# Nanobody design against an Erysipelotrichaceae excisionase

The target is an excisionase from Erysipelotrichaceae.

Target sequence: MNTYYQDSLMEQKGGKKGTAKDLSHQIDYLIAALKGDDFVPLWQKSNLTLEEAAIYSGIGRNKLRMISDDENCKFVLWVGSKRLIKRKQFDEYIAKQYSI

Starting nanobody, numbered sequentially along the chain: QVQLVQSGGGLVQAGGSLRLSCAASVRGSYPSDMGWYRQAPGKQRELVADIELGGSTYYADSGKGRFTISRDNAKNTVYLQMNRLKPEDTAVYYCHALVVTLEVEDAWGQGTQVTVSS

Modelled complex:
């Protein structure tokens, strides 16, 4: 948990580099996802991985980790140690926020 | 259904290296997340390393700097390169895959013993 938080702070310092790395990962995600026979658009999925939620929302993965680490978070679903973002609950949460 | 077949592992002297492999057999979509966990006798299973479909990685502190996770999406295969192994790395290592489509599915590999002798 704390490791993800500190990684987020380091990415803030490397803004331009982090932006190029984020785009590369998003492109790689899209290439791999579109090769699957049963590709599902993100807005149709009930549950999103952290990577997918970042693409879907435009909010960085480290920020999403920080928000979803709150023990009262209503939009996180844990599958073992892997977090998923419940899309509908996430949309409701974001709609109520002025800032994050 | 997702089926995971692991290979690699075995006995190695401290300071040595091993490479674990795990091939996923899925119909349709590629696994969203793949990773490695380990379980030593009498301990809970713990995350070792994780890699997302787009290539982003995470490492637990126990192996950080010594272990490298990578994936080949064309082969649906994840690898764990373990260097400078220590006796405390002795455990059964499990591959895990998560497939997120309209439904959430996950699967575990059969496990492979890694034993590091002093």
């Amino acid at each position: 948990m704390n490791t993800y938080y500190q990684d987020s702070l380091m990415e803030q310092k490397g803004g331009k580099k982090g932006t190029a790395k984020d785009l590369s990962h998003q492109i790689d995600y899209l290439i791999a996802a579109l090769k699957g026979d049963d590709f599902v658009p993100l807005w149709q999925k009930s549950n999103l991985t952290l990577e997918e939620a970042a693409i879907y929302s435009g909010i960085g993965r480290n920020k999403l980790r920080m928000i979803s680490d709150d023990e009262n978070c209503k939009f996180v679903l844990w599958v073992g140690s892997k977090r998923l973002i419940k899309r509908k609950q996430f949309d409701e949460y974001i709609a109520k926020q002025y800032s994050i | 259904q997702v089926q995971l077949v692991q290979s690699g592992g075995g006995l190695v002297q401290a300071g040595g290296s091993l490479r674990l492999s795990c091939a996923a057999s899925v119909r349709g979509s590629y696994p969203s997340d793949m990773g490695w966990y380990r379980q030593a006798p009498g301990k809970q299973r713990e995350l070792v390393a994780d890699i997302e479909l787009g290539g982003s990685t995470y490492y637990a502190d126990s192996g950080k700097g010594r272990f490298t996770i990578s994936r080949d999406n064309a082969k649906n295969t994840v690898y764990l390169q373990m260097n400078r192994l220590k006796p405390e790395d002795t455990a059964v290592y499990y591959c895990h895959a998560l497939v997120v489509t309209l439904e959430v599915e996950d699967a575990w590999g059969q496990g492979t013993q890694v034993t590091v002798s002093s």

All structures here, and every judgment of how a change affects binding, are computed rather than measured.

1. Once Y30W/G54Q is introduced, the nanobody is predicted to bind far more weakly. In the parent sequence, Y30 of CDR1 rests against target A32 and K35, while the backbone of G54 in CDR2 hydrogen-bonds to target H25 and E51. The variant cannot be placed reliably on the target. Either larger side chain could crowd the interface, but their effects cannot be separated here.

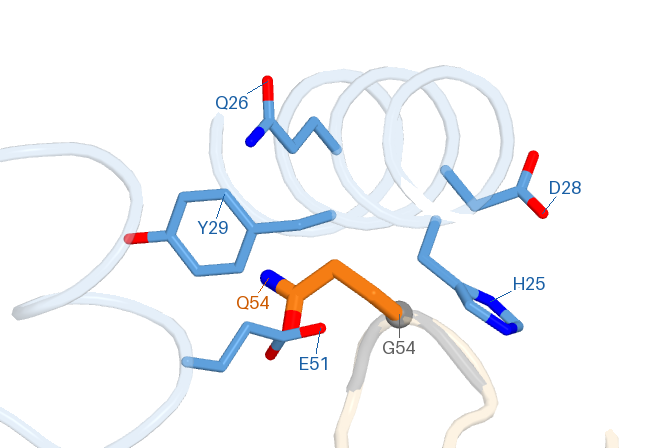
G54Q overlaid on the parent's pose near target H25, Y29 and E51, with the old side chain gray, the new one orange and target residues blue. Here and below, any dashes link polar atoms that lie close in one sampled model; a bond that most other predictions lack is treated as absent in the text.

2. Predicted binding with G28Y/G54E worsens sharply. Binder G28 only grazes the target loop from G36 to D38, whereas G54 holds target H25 and E51 through its backbone. No dependable pose emerges. A glutamate might be repelled by target E51, although the added bulk at either position could also be responsible.

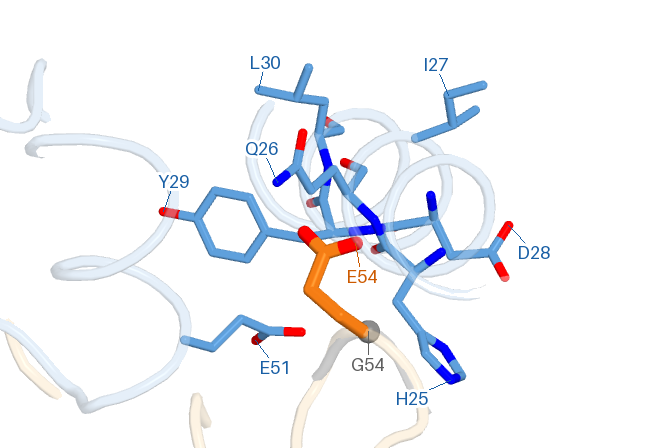
G54E overlaid on the parent's pose, with target H25, D28, Y29 and E51.

3. Versus the parent sequence, the T101G variant is predicted to be much the weaker binder. T101 in CDR3 has only marginal contact with target D38, V40 and K45, so its contacts do not explain why the variant lacks a credible pose. Glycine may make the loop too flexible in this parent.

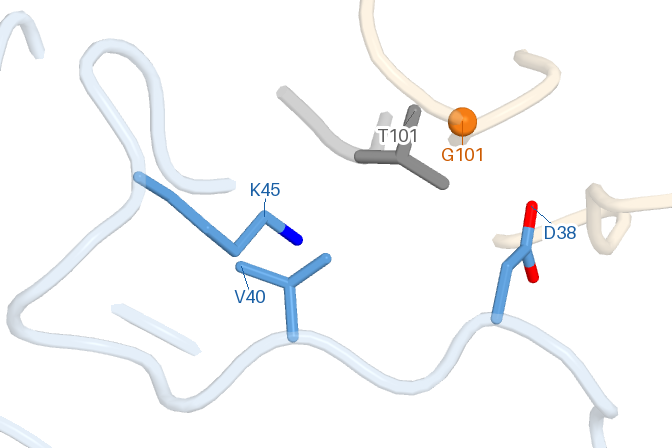
T101G overlaid on the parent's pose, with target D38, V40 and K45.

4. Grafting V104W onto the parent sequence greatly loosens its modelled grip on the target. V104 in CDR3 nestles against target N47 and L84, and with tryptophan there the complex has no well-defined arrangement. The indole ring is probably too large for a space that suits valine.

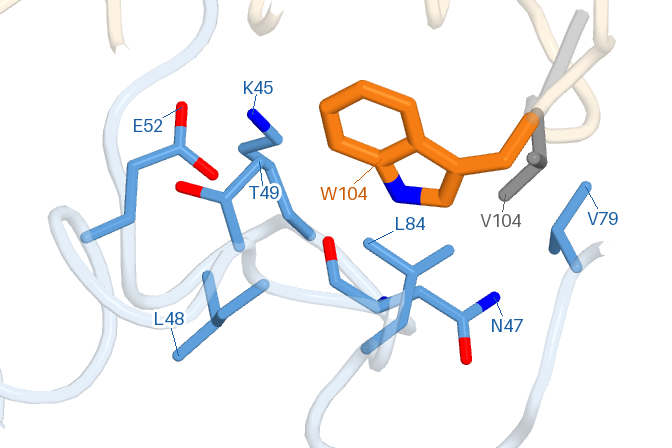
V104W overlaid on the parent's pose, with target N47, V79 and L84.

5. Carrying G55R, the nanobody is improved in predicted binding. G55 in CDR2 only brushes target H25 and E51, but arginine reaches D28 on a target helix and forms a salt bridge. This charge pair appears to outweigh the loss of a hydrogen bond from binder S56 to target R61. G55R joins the parent sequence.

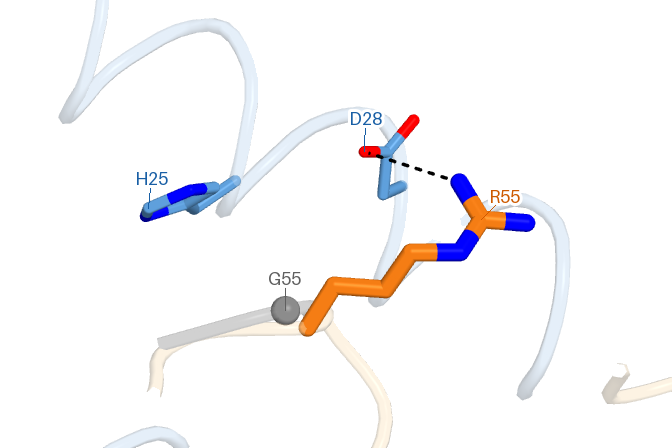
G55R with target H25 and D28.

6. Once G54R is introduced, the nanobody is expected to become a far weaker binder. The parent's G54 backbone hydrogen-bonds to target E51, and the variant has no trustworthy pose. Arginine fails here despite the acidic target residues nearby, which suggests that space or backbone shape matters more than charge at this position.

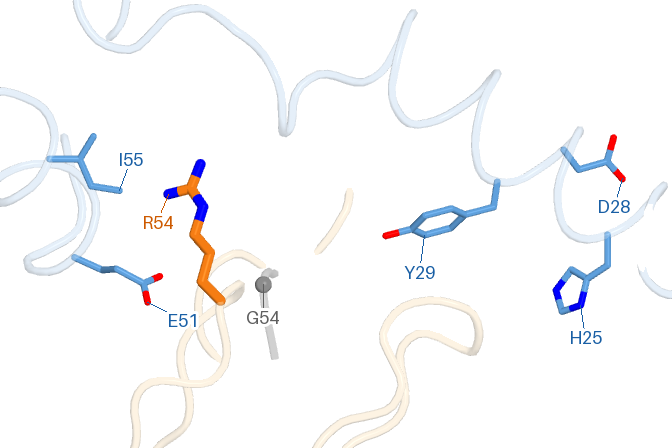
G54R with target H25, D28, Y29 and E51.

7. Computed binding with V100L holds about level. This CDR3 residue keeps its backbone hydrogen bond to target K45 and its contact with L84, while trading target N47 and T49 for the more hydrophobic L48. Hydrogen bonds appear elsewhere, to target E51, E52 and S81, but binder D50 loses its salt bridge to target K82. Gains and losses may cancel, and the parent stays as it is.

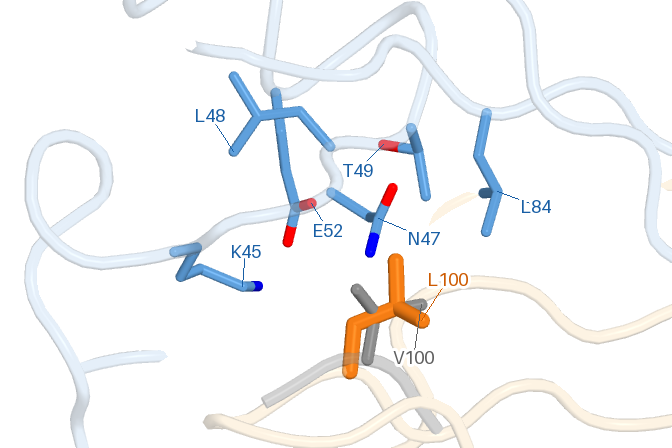
V100L with target K45, N47, L48, T49 and L84.

8. Versus the parent sequence, which now includes R55, the V104W variant is predicted to be far weaker. Valine still lies against target N47 and L84, and tryptophan again leaves the pose unresolved. The added salt bridge in CDR2 does not seem to offset a poor fit in CDR3.

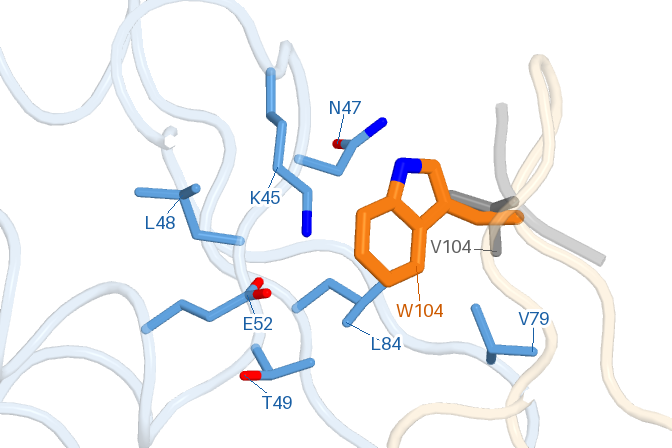
V104W overlaid on the parent's pose, with target N47, L48 and L84.

9. Grafting G28H/L53Y onto the parent sequence loosens its predicted grip. In this parent, binder G28 shares a backbone-to-backbone hydrogen bond with target D37, whereas histidine only skims that loop. Binder Y53 retains leucine's contacts with target Y29 and A32, but loses A33 and a backbone hydrogen bond to E51. Although binder P31 gains contact with the target helix, R55 loses its salt bridge to target D28. The lost polar bonds may explain the decline, which cannot be assigned to either change alone.

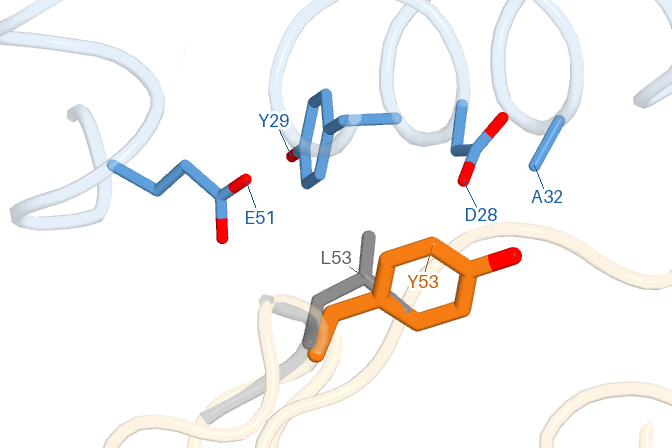
L53Y with target D28, Y29, A32 and E51, the parent overlaid on the variant's pose.

10. Carrying S32D, the nanobody is essentially unchanged in predicted binding. S32 in CDR1 hardly reaches target T49. Aspartate forms a salt bridge with target K45 but also sits close to the negative target E52, so attraction and repulsion may balance. New hydrogen bonds elsewhere, to target S81 and E51, bring no clear net benefit, and the variant is not adopted.

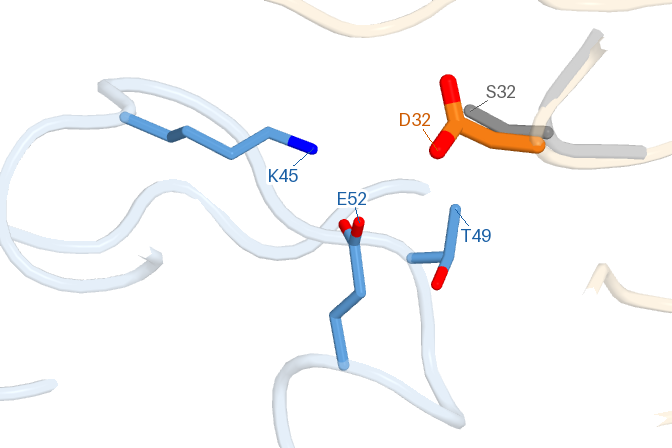
S32D with target K45, T49 and E52.

11. Once L102R is introduced, modelled binding is neither appreciably tighter nor weaker. L102 in CDR3 leans on target V40. Arginine preserves that contact, plausibly through its aliphatic stem, and adds a hydrogen bond to target Q44. Such a bond may be worth little in competition with water. The parent keeps leucine.

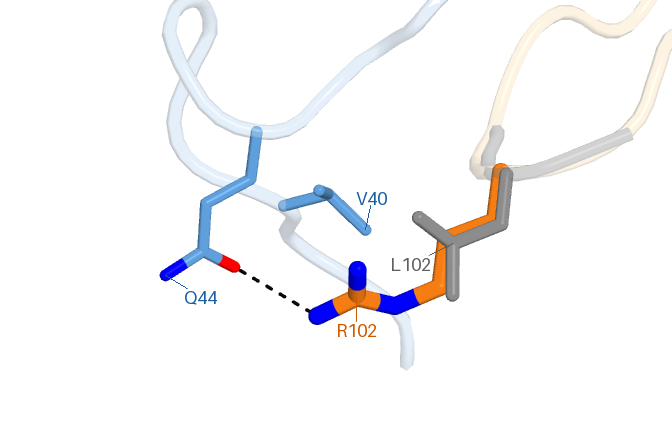
L102R with target V40 and Q44.

12. Predicted binding with G54Y/S56N worsens greatly. In the parent's CDR2, the G54 backbone hydrogen-bonds to target E51, and S56 to target H25. The variant's placement is too uncertain to reveal new contacts. The result fits a lack of room at binder position 54, though S56N may contribute.

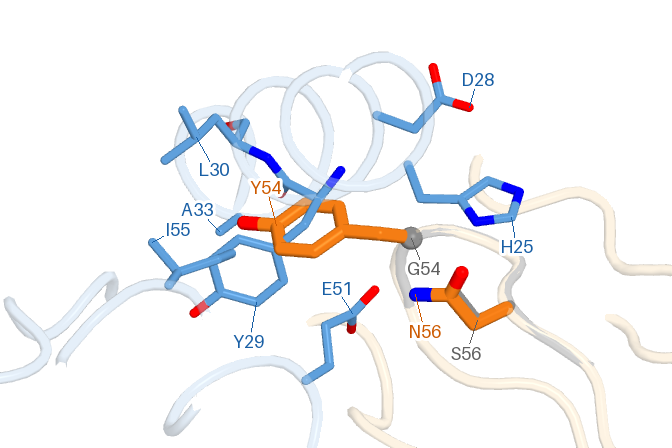
G54Y/S56N overlaid on the parent's pose, with target H25, D28, Y29 and E51.

13. Versus the parent sequence, the E52R variant is expected to be a much weaker binder. Binder E52 in CDR2 lies against target E51 despite their like charges, and forms a salt bridge with target R61. Arginine could in principle pair with target E51, but no convincing pose results. It probably replaces the attraction to R61 with repulsion, and may also be too long.

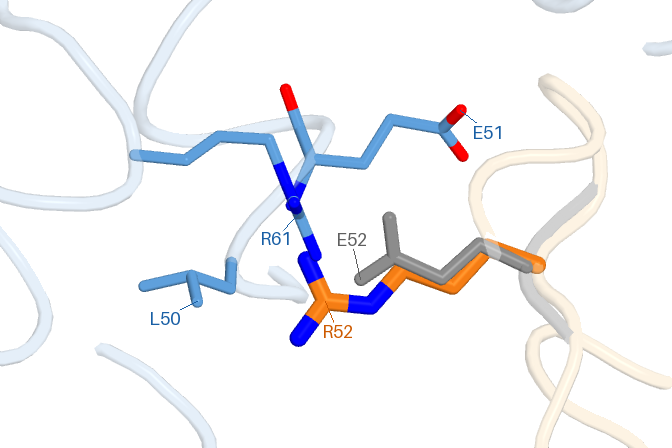
E52R overlaid on the parent's pose, with target L50, E51 and R61.

14. Grafting D106E onto the parent sequence improves its computed grip on the target. Both aspartate and the longer glutamate make only glancing contact with target V79 from this CDR3 position, so local contacts do not explain the gain. Elsewhere, binder Y58 settles against target R65, perhaps through a small shift in pose. D106E is carried forward.

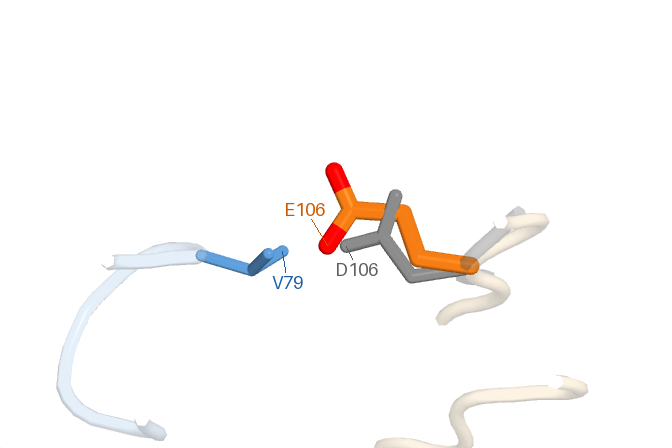
D106E with target V79.

15. Carrying G54N, the nanobody is severely impaired in predicted binding. The parent's glycine still bonds to target E51 through its backbone, while the variant finds no reliable position on the target. Even a modest, neutral side chain is disfavored, suggesting that CDR2 needs glycine's close approach or its unusual backbone angles.

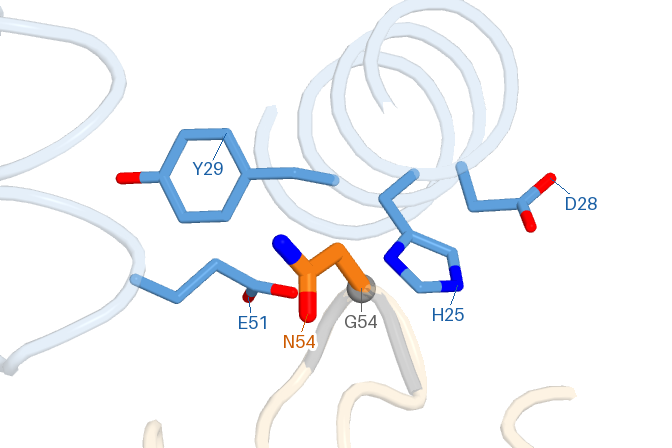
G54N overlaid on the parent's pose, with target H25, D28, Y29 and E51.

16. Once S32D/V100L is introduced, the nanobody is predicted to become a tighter binder. Binder D32 forms a salt bridge with target K45 while lying against the like-charged target E52. Binder L100 keeps the backbone bond to K45 and the contact with target L84, and shifts its other packing from target K45 and N47 to L48. The backbones of binder G54 and R55 gain hydrogen bonds to target H25 and E51, respectively, and binder L98 reaches L84, although some contacts go, including that of binder Y58 with target R65. Each change was neutral alone before D106E, so the gain may depend on their pairing or on the newer parent. Both are kept.

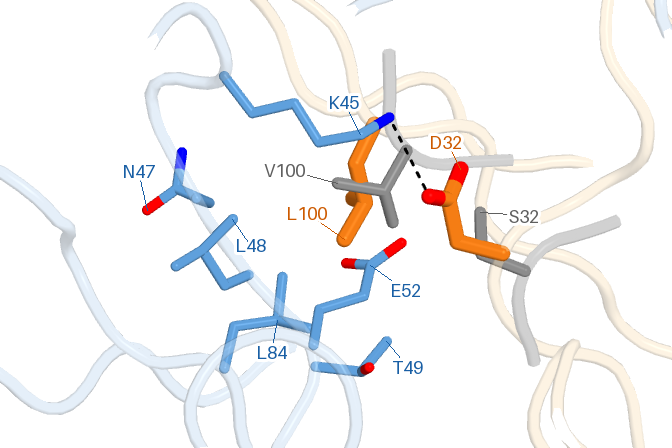
S32D/V100L with target K45, L48, E52 and L84.

17. Modelled binding with T101G roughly holds. Binder T101 now makes a backbone-to-backbone hydrogen bond with target S46, and glycine preserves it. This anchor needs no side chain and was absent from the starting design, which may be why the same change was so costly in variant 3. The parent retains threonine.

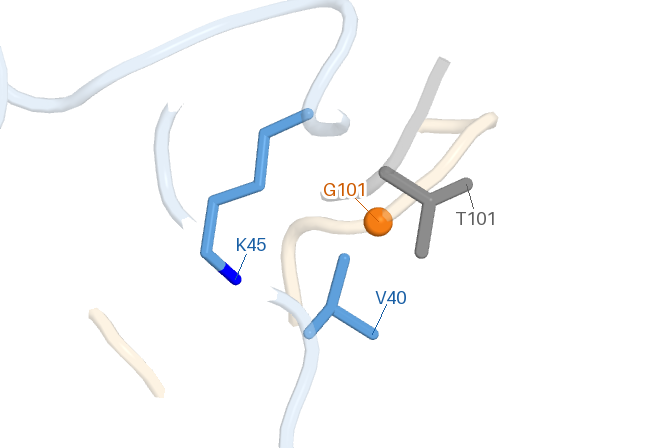
T101G with target V40 and K45.

18. Versus the current parent sequence, the V104W variant is predicted to be by far the weaker binder. Valine's contacts with target N47 and L84 once more give way to an undetermined pose. The same result in three different parents points to a local limit on size.

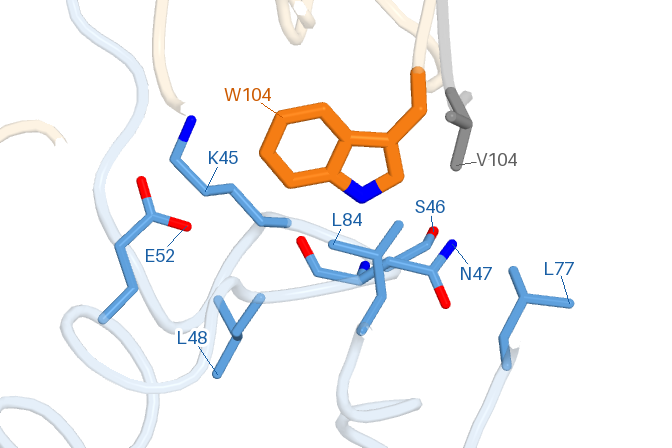
V104W overlaid on the parent's pose, with target N47, L77 and L84.

19. Grafting L53Y/Y58W onto the parent sequence improves its predicted grip. Binder Y53 stays against target Y29 and A32 and exchanges A33 for D28. Also in CDR2, Y58 only grazes target R65, and its replacement has no lasting target contact. Binder Y30 leaves target K35 for Y29 and hydrogen-bonds to K45, while framework N73 swaps contact with target A32 for a hydrogen bond to D28. A better fit along the target helix is plausible, but neither change is tested alone, and L53Y was also part of the less favorable variant 9. Both changes are kept.

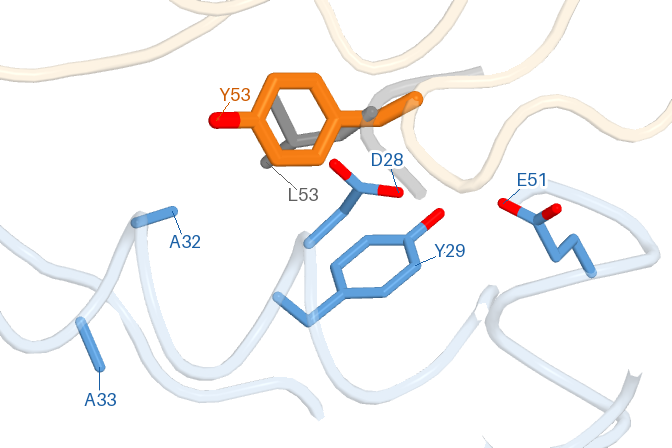
L53Y with target D28, Y29, A32, A33 and E51.

The best design is variant 19, which carries S32D/L53Y/G55R/Y58W/V100L/D106E. It is predicted to bind far better than the starting nanobody, and its interface is modelled with confidence.

Final sequence: QVQLVQSGGGLVQAGGSLRLSCAASVRGSYPDDMGWYRQAPGKQRELVADIEYGRSTWYADSGKGRFTISRDNAKNTVYLQMNRLKPEDTAVYYCHALVLTLEVEEAWGQGTQVTVSS

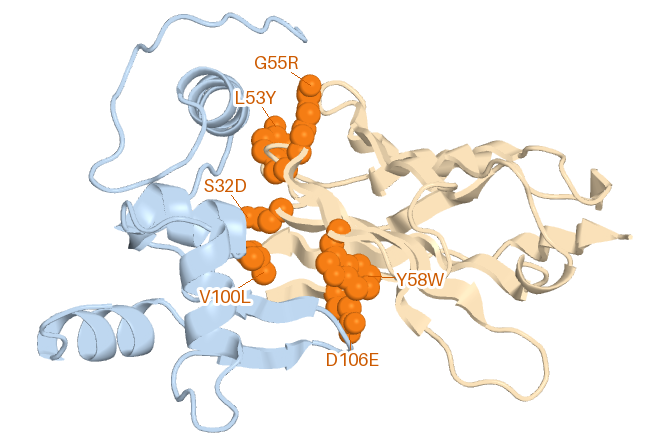
The final complex, with the target pale blue, the binder pale orange and side chains that differ from the start as orange spheres.

Against this target, the predictions favor a CDR2 that fits closely and matches the charges on the helices. That means an acidic binder residue 52 for target R61, glycine at 54 with its backbone bonded to target H25 and E51, and arginine at 55 for target D28. The aromatic rings of binder Y30 and Y53 cover target Y29 and A32.

In CDR3, they favor aliphatic side chains at 98, 100 and 104 around target L48, V79 and L84, with the backbone from 100 to 102 bonded to target K45 and S46. Acidic binder residues meet the target's lysines: D32, favored together with L100, pairs with K45, while D33 and D50 pair with K82. Glutamate is preferred to aspartate at binder position 106, for no evident structural reason.

The predictions argue against replacing binder G54, putting arginine at 52 or placing tryptophan at 104. Arginine at 102 offers no clear gain, and glycine at 101 is tolerated only in the parent whose backbone there is already bonded to the target.